# Review of a nanobody against a Microvirga DUF6894 domain-containing protein

The starting design is a 125-residue nanobody (VHH) that sets all three CDR loops against a DUF6894 domain-containing protein from Microvirga, covering one face of a helix and the strands beside it.

Starting design: AVQLQASGGGFVQPGGSLRLSCAASGFNNFILYFGWFRQAPGKEREFVSAIRPANGDTYYADSVKGRFTISRDNSKNTVYLQMNSLRAEDTATYYCAARSAKSLLRSPMTGYNYWGQGTQVTVSS

Target, possibly one domain of the full protein: MPRFYLDLFLGSQSNLDEEGHEIGSLRAVEIEALRTAGELARDRLFTMREANAEDIRVEVKDEHRRPILTVTISIRVDRSGQRS

A model of the two together, with the target as the first chain:
């Protein structure tokens, strides 16, 4: 079963995947990367201090540690009252 | 790295109460759950309770529902387990643990990456 590495980023913060995961296909790892990004985004919504928080990224590497895809989630809150 | 330190174990009579504490250092926004697990001699380690720090959601094994309460104090990075109405079968070494987003498991009961030292709870008459 192929091994993939999922590195996690919240702006400048990172969590590099040293162990990797055995995942059956590229499609399966894409789904897992989307799910992981979604979990981080959900938690970020409860802890955000700014309306335009830093991006959430999940970078997938193949068994040779080569990047093969990245999931990026950007969250924007448009407030009804202006600030200048 | 996340480091976890469990404390508060002891000896108690059936029907008694104990409060366990888990001090966390190195906490980061990649941690999705804090959990409590226990292991009695000769048995597999089992899930007891978990809390999702981002929103405060809590989870309990059926065997402890209504008797145990998990909570946290984010200002101190401390997770608590209040154990009431203790029974002999609650006797075990209790471990606190944390699960990061790196785990692809989606259940609050599985995929824990960081583990503290255990604290012994003994319920005996």
């Amino acid at each position: 079963m192929p091994r993939f590495y999922l590195d996690l980023f919240l702006g400048s913060q990172s969590n590099l995947d040293e162990e990797g995961h055995e995942i059956g296909s590229l499609r399966a790892v894409e789904i897992e990367a989307l799910r992981t990004a979604g979990e981080l985004a959900r938690d970020r919504l409860f802890t955000m201090r700014e309306a335009n928080a830093e991006d959430i990224r999940v970078e997938v590497k193949d068994e040779h540690r080569r990047p093969i895809l990245t999931v990026t989630i950007s969250i924007r809150v448009d407030r009804s009252g202006q600030r200048s | 790295a996340v480091q976890l330190q469990a404390s508060g174990g002891g000896f108690v009579q059936p029907g008694g109460s104990l409060r366990l504490s888990c001090a966390a250092s190195g906490f980061n926004n990649f941690i999705l759950y804090f959990g409590w697990f226990r292991q009695a001699p000769g048995k597999e380690r089992e899930f007891v309770s978990a809390i999702r720090p981002a929103n405060g959601d809590t989870y309990y094994a059926d065997s402890v529902k209504g008797r145990f309460t998990i909570s946290r104090d984010n200002s101190k990075n401390t997770v608590y387990l209040q154990m009431n109405s203790l029974r002999a079968e609650d006797t075990a070494t209790y471990y606190c643990a944390a699960r990061s987003a790196k785990s692809l498991l989606r259940s609050p009961m599985t995929g824990y990456n960081y583990w503290g030292q255990g604290t012994q709870v003994t319920v005996s008459s």

Numbering is sequential along each chain and follows no antibody scheme. Nothing here is measured: the structures and the effects on binding are all computed predictions.

In CDR1, Phe30 lies across the target's strand residues Leu8, Phe9, Leu10, Gln13, Ser14 and Asn15, while Leu32 rests against Glu39 of the target helix. CDR2 also faces that helix: Arg52 forms a salt bridge with target Asp43 close to the like charge of target Arg42, Ala54 touches Asp43, and Asn55 meets target Phe46. In CDR3, Ala101 sits against target Leu40, and Leu104 against target His21, Ile23 and Glu32. Between them, Lys102 runs along target Leu8 and Asn15 and makes a backbone hydrogen bond to His21.

1. The first mutant is Ala54Lys/Lys102Ala, and its predicted binding holds. Lys54 keeps the contact with target Asp43 and extends to Thr47. Ala102 gives up target Leu8 and Asn15 but retains the backbone hydrogen bond, which needs no long side chain. Binder Asn29 gains a hydrogen bond to target Gln13, and Arg52 gains a salt bridge to target Glu39 and a hydrogen bond to its backbone. The substitutions may offset each other or both matter little. The starting design remains the baseline.

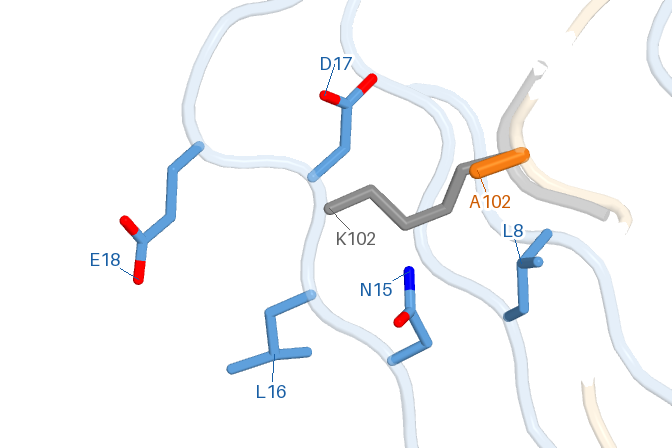
Lys102Ala, with the old side chain gray, the new one orange, and target residues including Leu8, Asn15 and Asp17 blue. Each close-up shows one of several predicted models, with close polar atoms joined by dashes; only those that persist from model to model count as bonds in the text.

2. For Asn55Ser, predicted binding to the target is higher. Serine touches target Phe46 just as asparagine does, so that contact alone does not explain the gain. A smaller polar side chain may fit more easily beside the aromatic ring. Ser55 is carried forward in the new baseline.

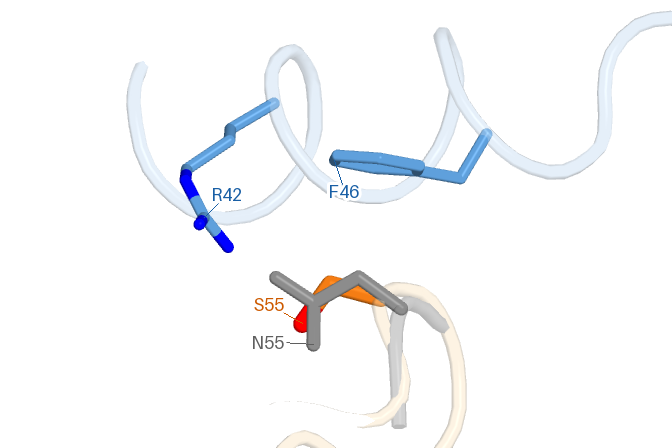
Asn55Ser beside target Arg42 and Phe46.

3. The Phe30Ser mutant's modelled affinity, compared with that of the baseline, is far lower. Phenylalanine spreads a broad nonpolar ring over the target strands, including Leu8 and Leu10, and a small hydroxyl side chain cannot cover that surface. The mutant has no reliably predicted placement on the target, which suggests that the ring anchors the binder. Phe30 stays.

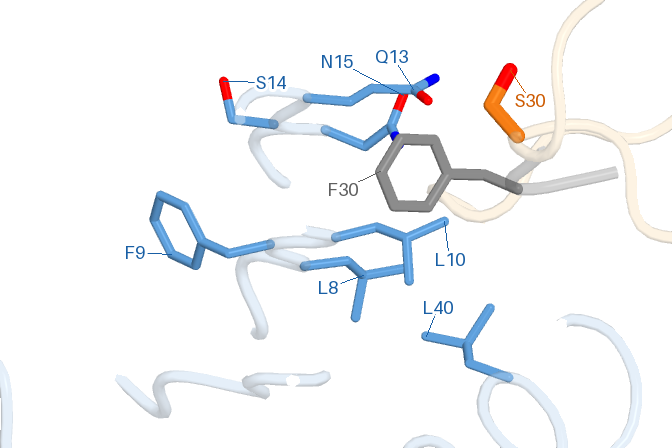
Phe30Ser with target Leu8 to Leu10, Gln13 to Asn15, and Leu40.

4. As I read the prediction, Phe30Thr is a loss for binding. Of the ring's wide footprint, threonine keeps only a contact with target Leu10, along with a hydrogen bond to Gln13. Binder Leu104 picks up target Leu6, but Leu32 and Ala101 lose their helix partners, Glu39 and Leu40. Threonine's methyl group may be why it fares less badly than serine. The baseline is unchanged.

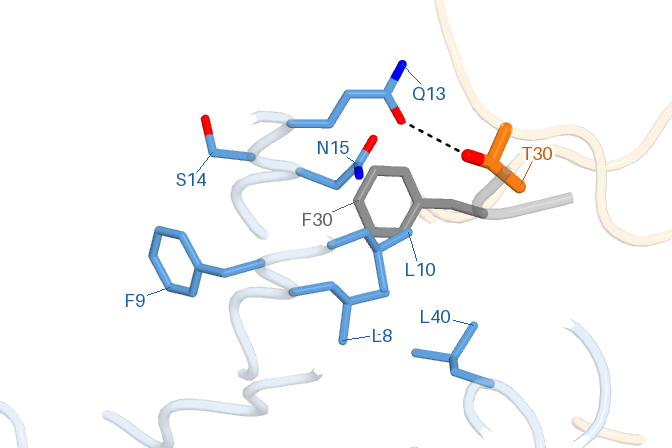
Phe30Thr among target residues including Leu8, Leu10 and Gln13.

5. With Ile31Pro, the nanobody is predicted to rank far below the baseline as a binder. Ile31 only grazes target Asp43, so there is little direct contact to lose, yet no dependable complex emerges. Proline restricts the backbone and removes its amide hydrogen, and it plausibly distorts CDR1 right beside Phe30. The substitution is dropped.

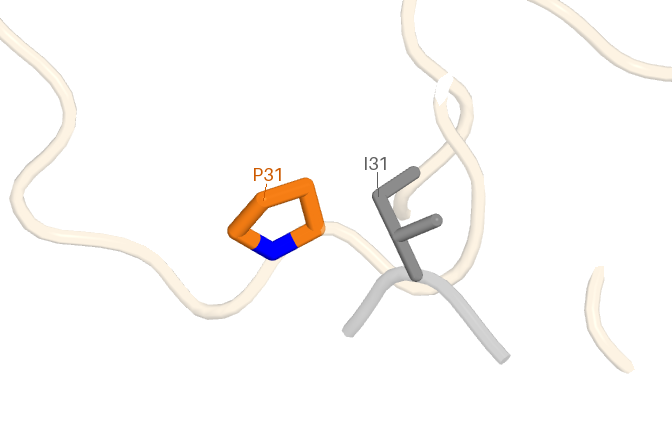
Ile31Pro, with no target residue near enough to be drawn.

6. Next comes Phe30Ile/Arg106Ile, and computed binding worsens sharply. In the baseline, Arg106 of CDR3 lies against target Glu39 and forms a salt bridge with it. The mutant removes both that charge and the ring covering the strands, and its position on the target is uncertain. The other Phe30 mutants make the missing ring a likely contributor, but the two effects cannot be separated. Neither substitution is kept.

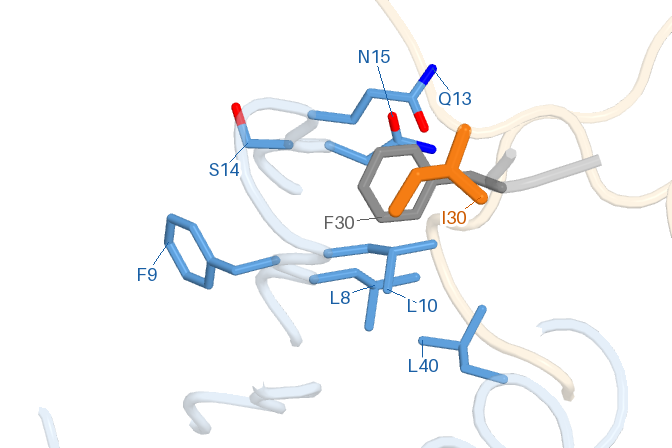
Phe30Ile with the target strands around Leu8, Leu10 and Asn15.

7. For Arg52Tyr/Leu104Met, expected binding is lower. Baseline Arg52 pairs with both Glu39 and Asp43 on the target helix, salt bridges that neutral tyrosine cannot make. Methionine puts a longer, more flexible chain where Leu104 meets target His21, Ile23 and Glu32. The modelled complex is too uncertain to show new contacts, and either substitution could be responsible. The baseline stands.

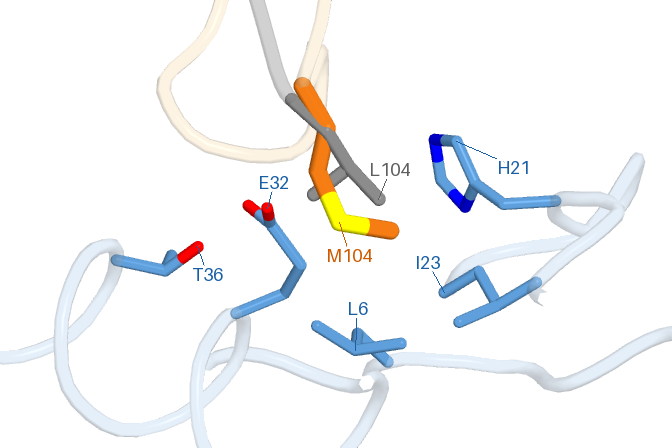
Leu104Met near target Leu6, His21, Ile23, Glu32 and Thr36.

8. Compared with the baseline, Ser55Tyr appears in the prediction to have lower affinity. A tyrosine could in principle stack with target Phe46, which Ser55 touches, but the mutant settles into no convincing arrangement. With serine ahead of both asparagine and tyrosine, limited room at this position is a reasonable inference. Ser55 is retained.

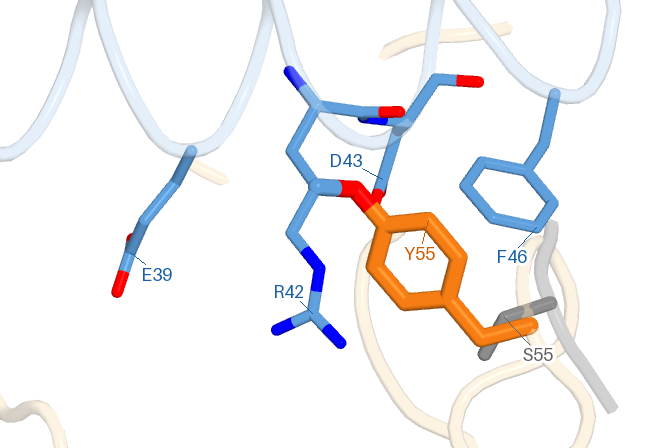
Ser55Tyr facing target Glu39, Arg42, Asp43 and Phe46.

9. I take Arg52Asn to be a predicted loss for binding. Asparagine is short and uncharged, so it cannot replace the salt bridges to target Glu39 and Asp43, and the binder is no longer placed with confidence. Any relief from the repulsion of target Arg42 seems too small to compensate. Arg52 remains.

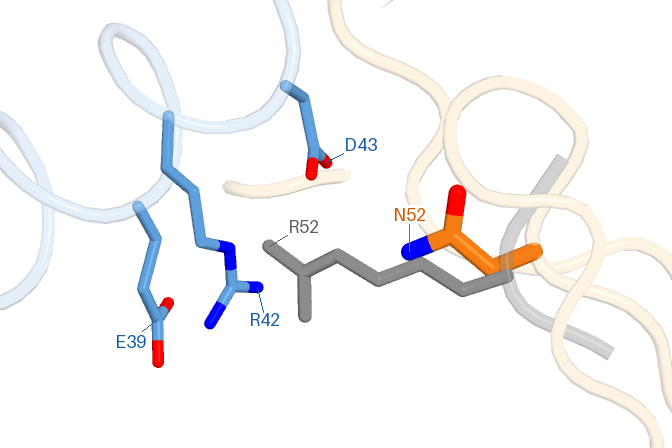
Arg52Asn with target Glu39, Arg42 and Asp43.

10. With Arg52Lys, the design is expected to rank alongside the baseline as a binder. Lysine keeps the salt bridge to target Asp43 and still sits near Arg42. The bridge to target Glu39 goes, as does the packing of binder Arg106 against that residue. Set beside the asparagine result, this suggests that a long, positive side chain reaching Asp43 supplies most of what the position needs. The baseline keeps arginine.

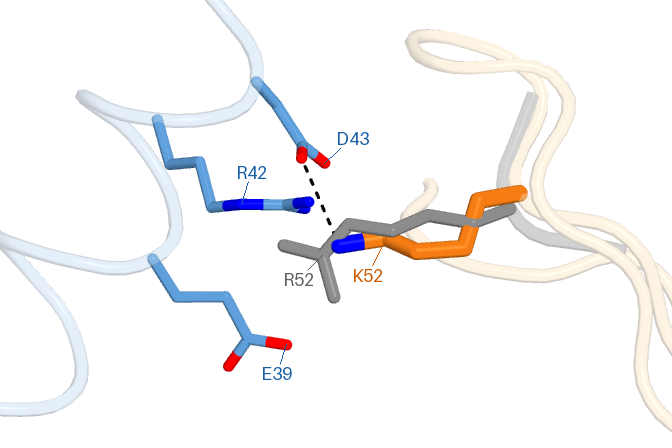
Arg52Lys beside target Glu39, Arg42 and Asp43.

11. The mutant here is Arg52Asp/Lys102Thr, and predicted binding worsens greatly. Aspartate puts a negative charge where Arg52 pairs with target Glu39 and Asp43, probably turning attraction into repulsion. Baseline Lys102 holds target His21 through a backbone hydrogen bond, which a β-branched threonine might disturb. There is no trustworthy complex to inspect, and neither substitution is tested alone. Both are discarded.

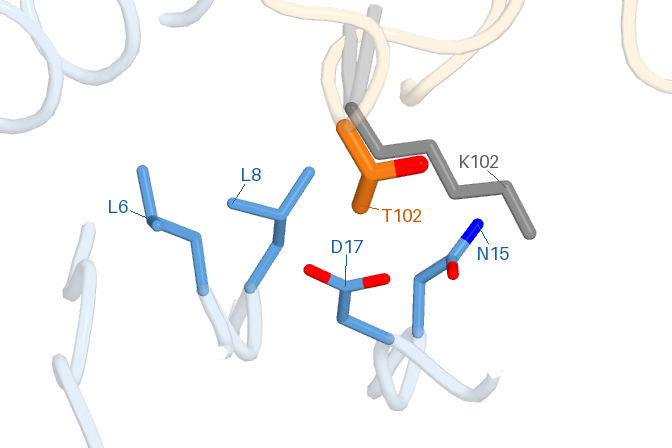
Lys102Thr near target Leu6, Leu8, Asn15 and Asp17.

12. For Phe34Met/Leu105Val, computed binding to the target is higher. Neither position, in CDR1 and CDR3 respectively, touches the target consistently before or after, and binder Leu104 even loses target Ile23. The contacts therefore do not explain the result. One or both substitutions may alter how the loops sit on the nanobody's core. The pair joins Ser55 in the baseline.

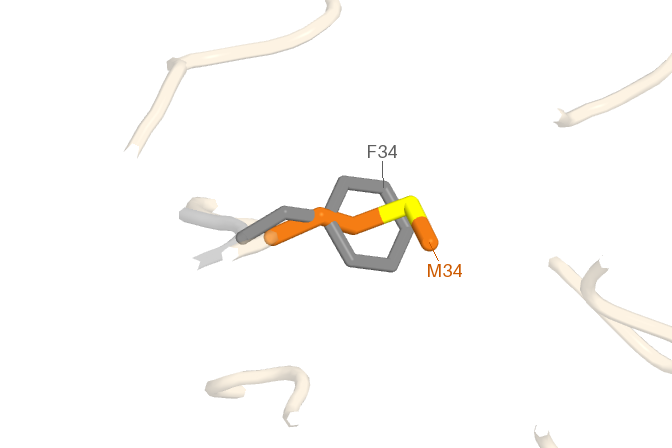
Phe34Met, with no target residue within drawing distance.

13. The Leu32His mutant's predicted affinity is lower than the baseline's. Histidine rests against target Glu39 as leucine does, but binder Arg52 loses its salt bridge to that glutamate. The rigid, polar ring may fit this spot less well. The lost bridge is unlikely to be the whole story, since Arg52Lys tolerates its absence. Leu32 stays.

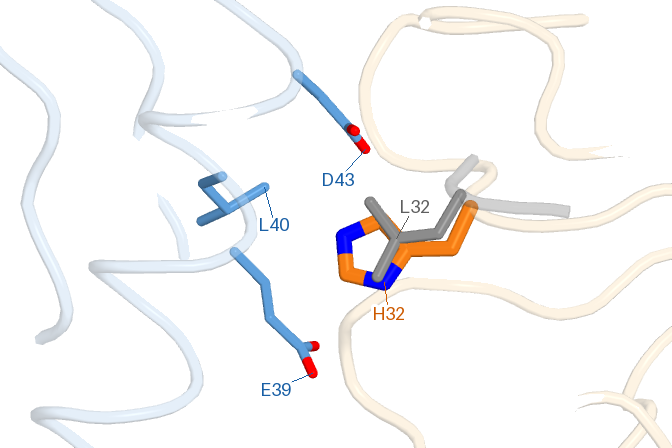
Leu32His against target Glu39, Leu40 and Asp43.

14. To my eye, Ala101Ser is a loss for modelled binding. Serine still touches target Leu40, while the bridge from binder Arg52 to target Glu39 again disappears. A hydroxyl placed against leucine has to shed water and gets no hydrogen bond from that side chain in return, which may explain why so small a change matters. Alanine is kept.

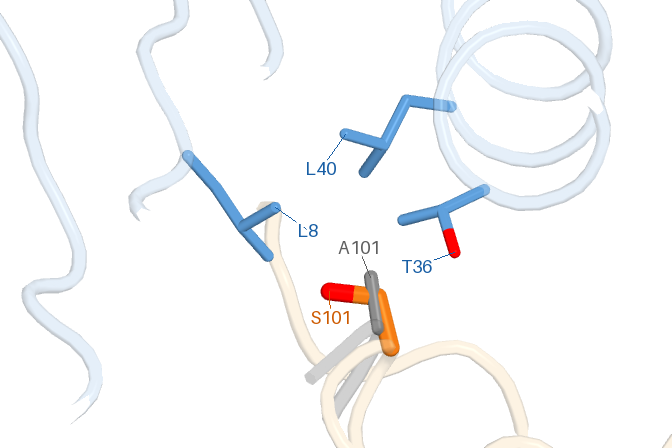
Ala101Ser among target Leu8, Thr36 and Leu40.

15. With Leu104Val, the prediction places the design below the baseline as a binder. Valine touches the same target residues as leucine, His21 and Glu32, so the contacts offer no clear cause. Being shorter and branched nearer the backbone, it may fill the space between the target's loop and helix less fully. The baseline retains Leu104.

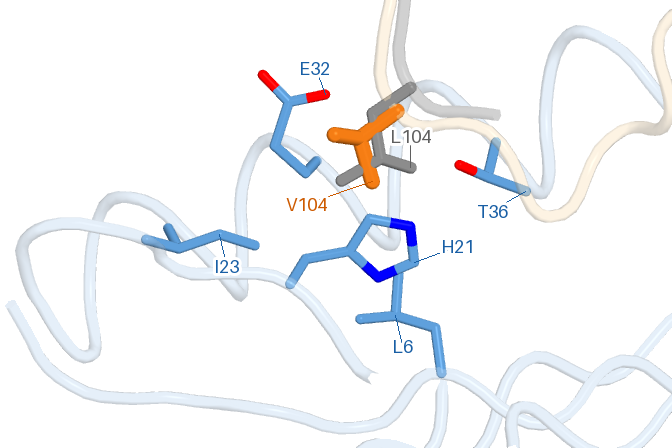
Leu104Val with target residues including His21, Ile23 and Glu32.

16. In the case of Ala101Glu, expected binding worsens. Glutamate loses alanine's contact with target Leu40 and finds no lasting partner. Binder Phe30 lets go of target Phe9, and both the Leu32 contact and the Arg52 salt bridge with target Glu39 vanish, although Leu104 regains target Ile23. A large charged group in a tight, nonpolar spot seems to shift the whole binder. The substitution is not carried forward.

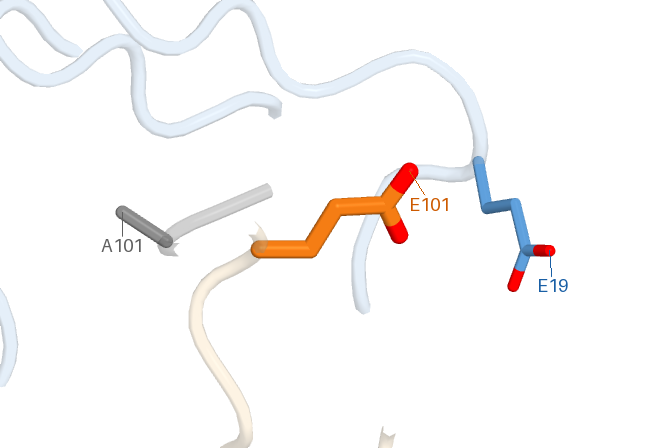
Ala101Glu near target Glu19, with the old binder laid onto the new pose.

17. For Arg99Ala, predicted binding is much higher. Neither side chain at this CDR3 position makes a persistent target contact. The visible change is at binder Arg52, which gains a hydrogen bond to the backbone of target Glu39 and now lies against target Arg42. Removing a bulky, charged residue may let the loops seat better, though the same hydrogen bond appears in mutant 1 without a net gain, so the cause is uncertain. Ala99 enters the baseline.

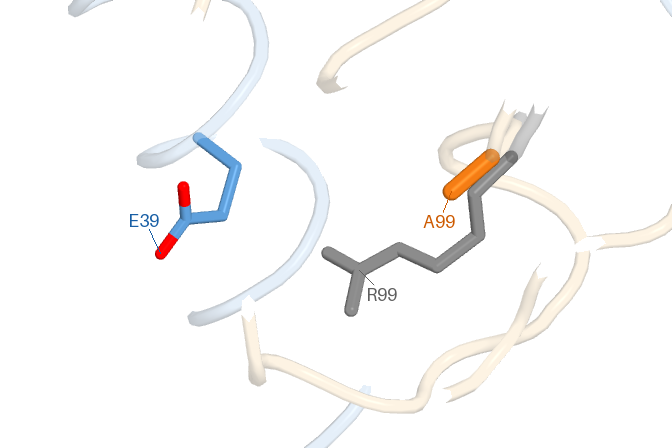
Arg99Ala with target Glu39.

The best design overall is Phe34Met/Asn55Ser/Arg99Ala/Leu105Val. It is predicted to bind far better than the starting design, and its interface is modelled with confidence.

Final design: AVQLQASGGGFVQPGGSLRLSCAASGFNNFILYMGWFRQAPGKEREFVSAIRPASGDTYYADSVKGRFTISRDNSKNTVYLQMNSLRAEDTATYYCAAASAKSLVRSPMTGYNYWGQGTQVTVSS

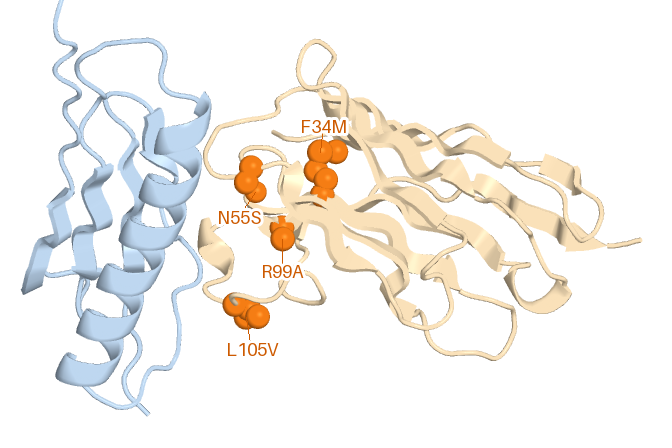
The final complex, with the target pale blue, the binder pale orange and the side chains that differ from the start as orange spheres.

The predictions favor a binder that covers the target's strands with a broad nonpolar side chain and meets the acids on its helix with positive charge. Phe30 does the first job, and neither serine nor threonine replaces it. Position 52 does the second, with arginine reaching target Glu39 and Asp43, or lysine doing about as well through Asp43 alone. In the final model, binder Asp57 also pairs with target Arg42 and binder Arg106 lies against target Arg35, though neither is tested in isolation.

Around these, the predictions favor a small serine at 55 beside target Phe46, a small nonpolar alanine at 101 against target Leu40, and leucines at 32 and 104 against target Glu39 and His21. Positions 54 and 102 look more tolerant, on the evidence of one double mutant. Loop residues without steady target contacts also count: alanine is strongly preferred to arginine at 99, and Met34 and Val105 are favored as a pair. The changes to avoid are loss of the ring at 30, proline at 31, histidine at 32, loss of positive charge at 52, bulk at 55, polarity or negative charge at 101, and a shorter side chain at 104.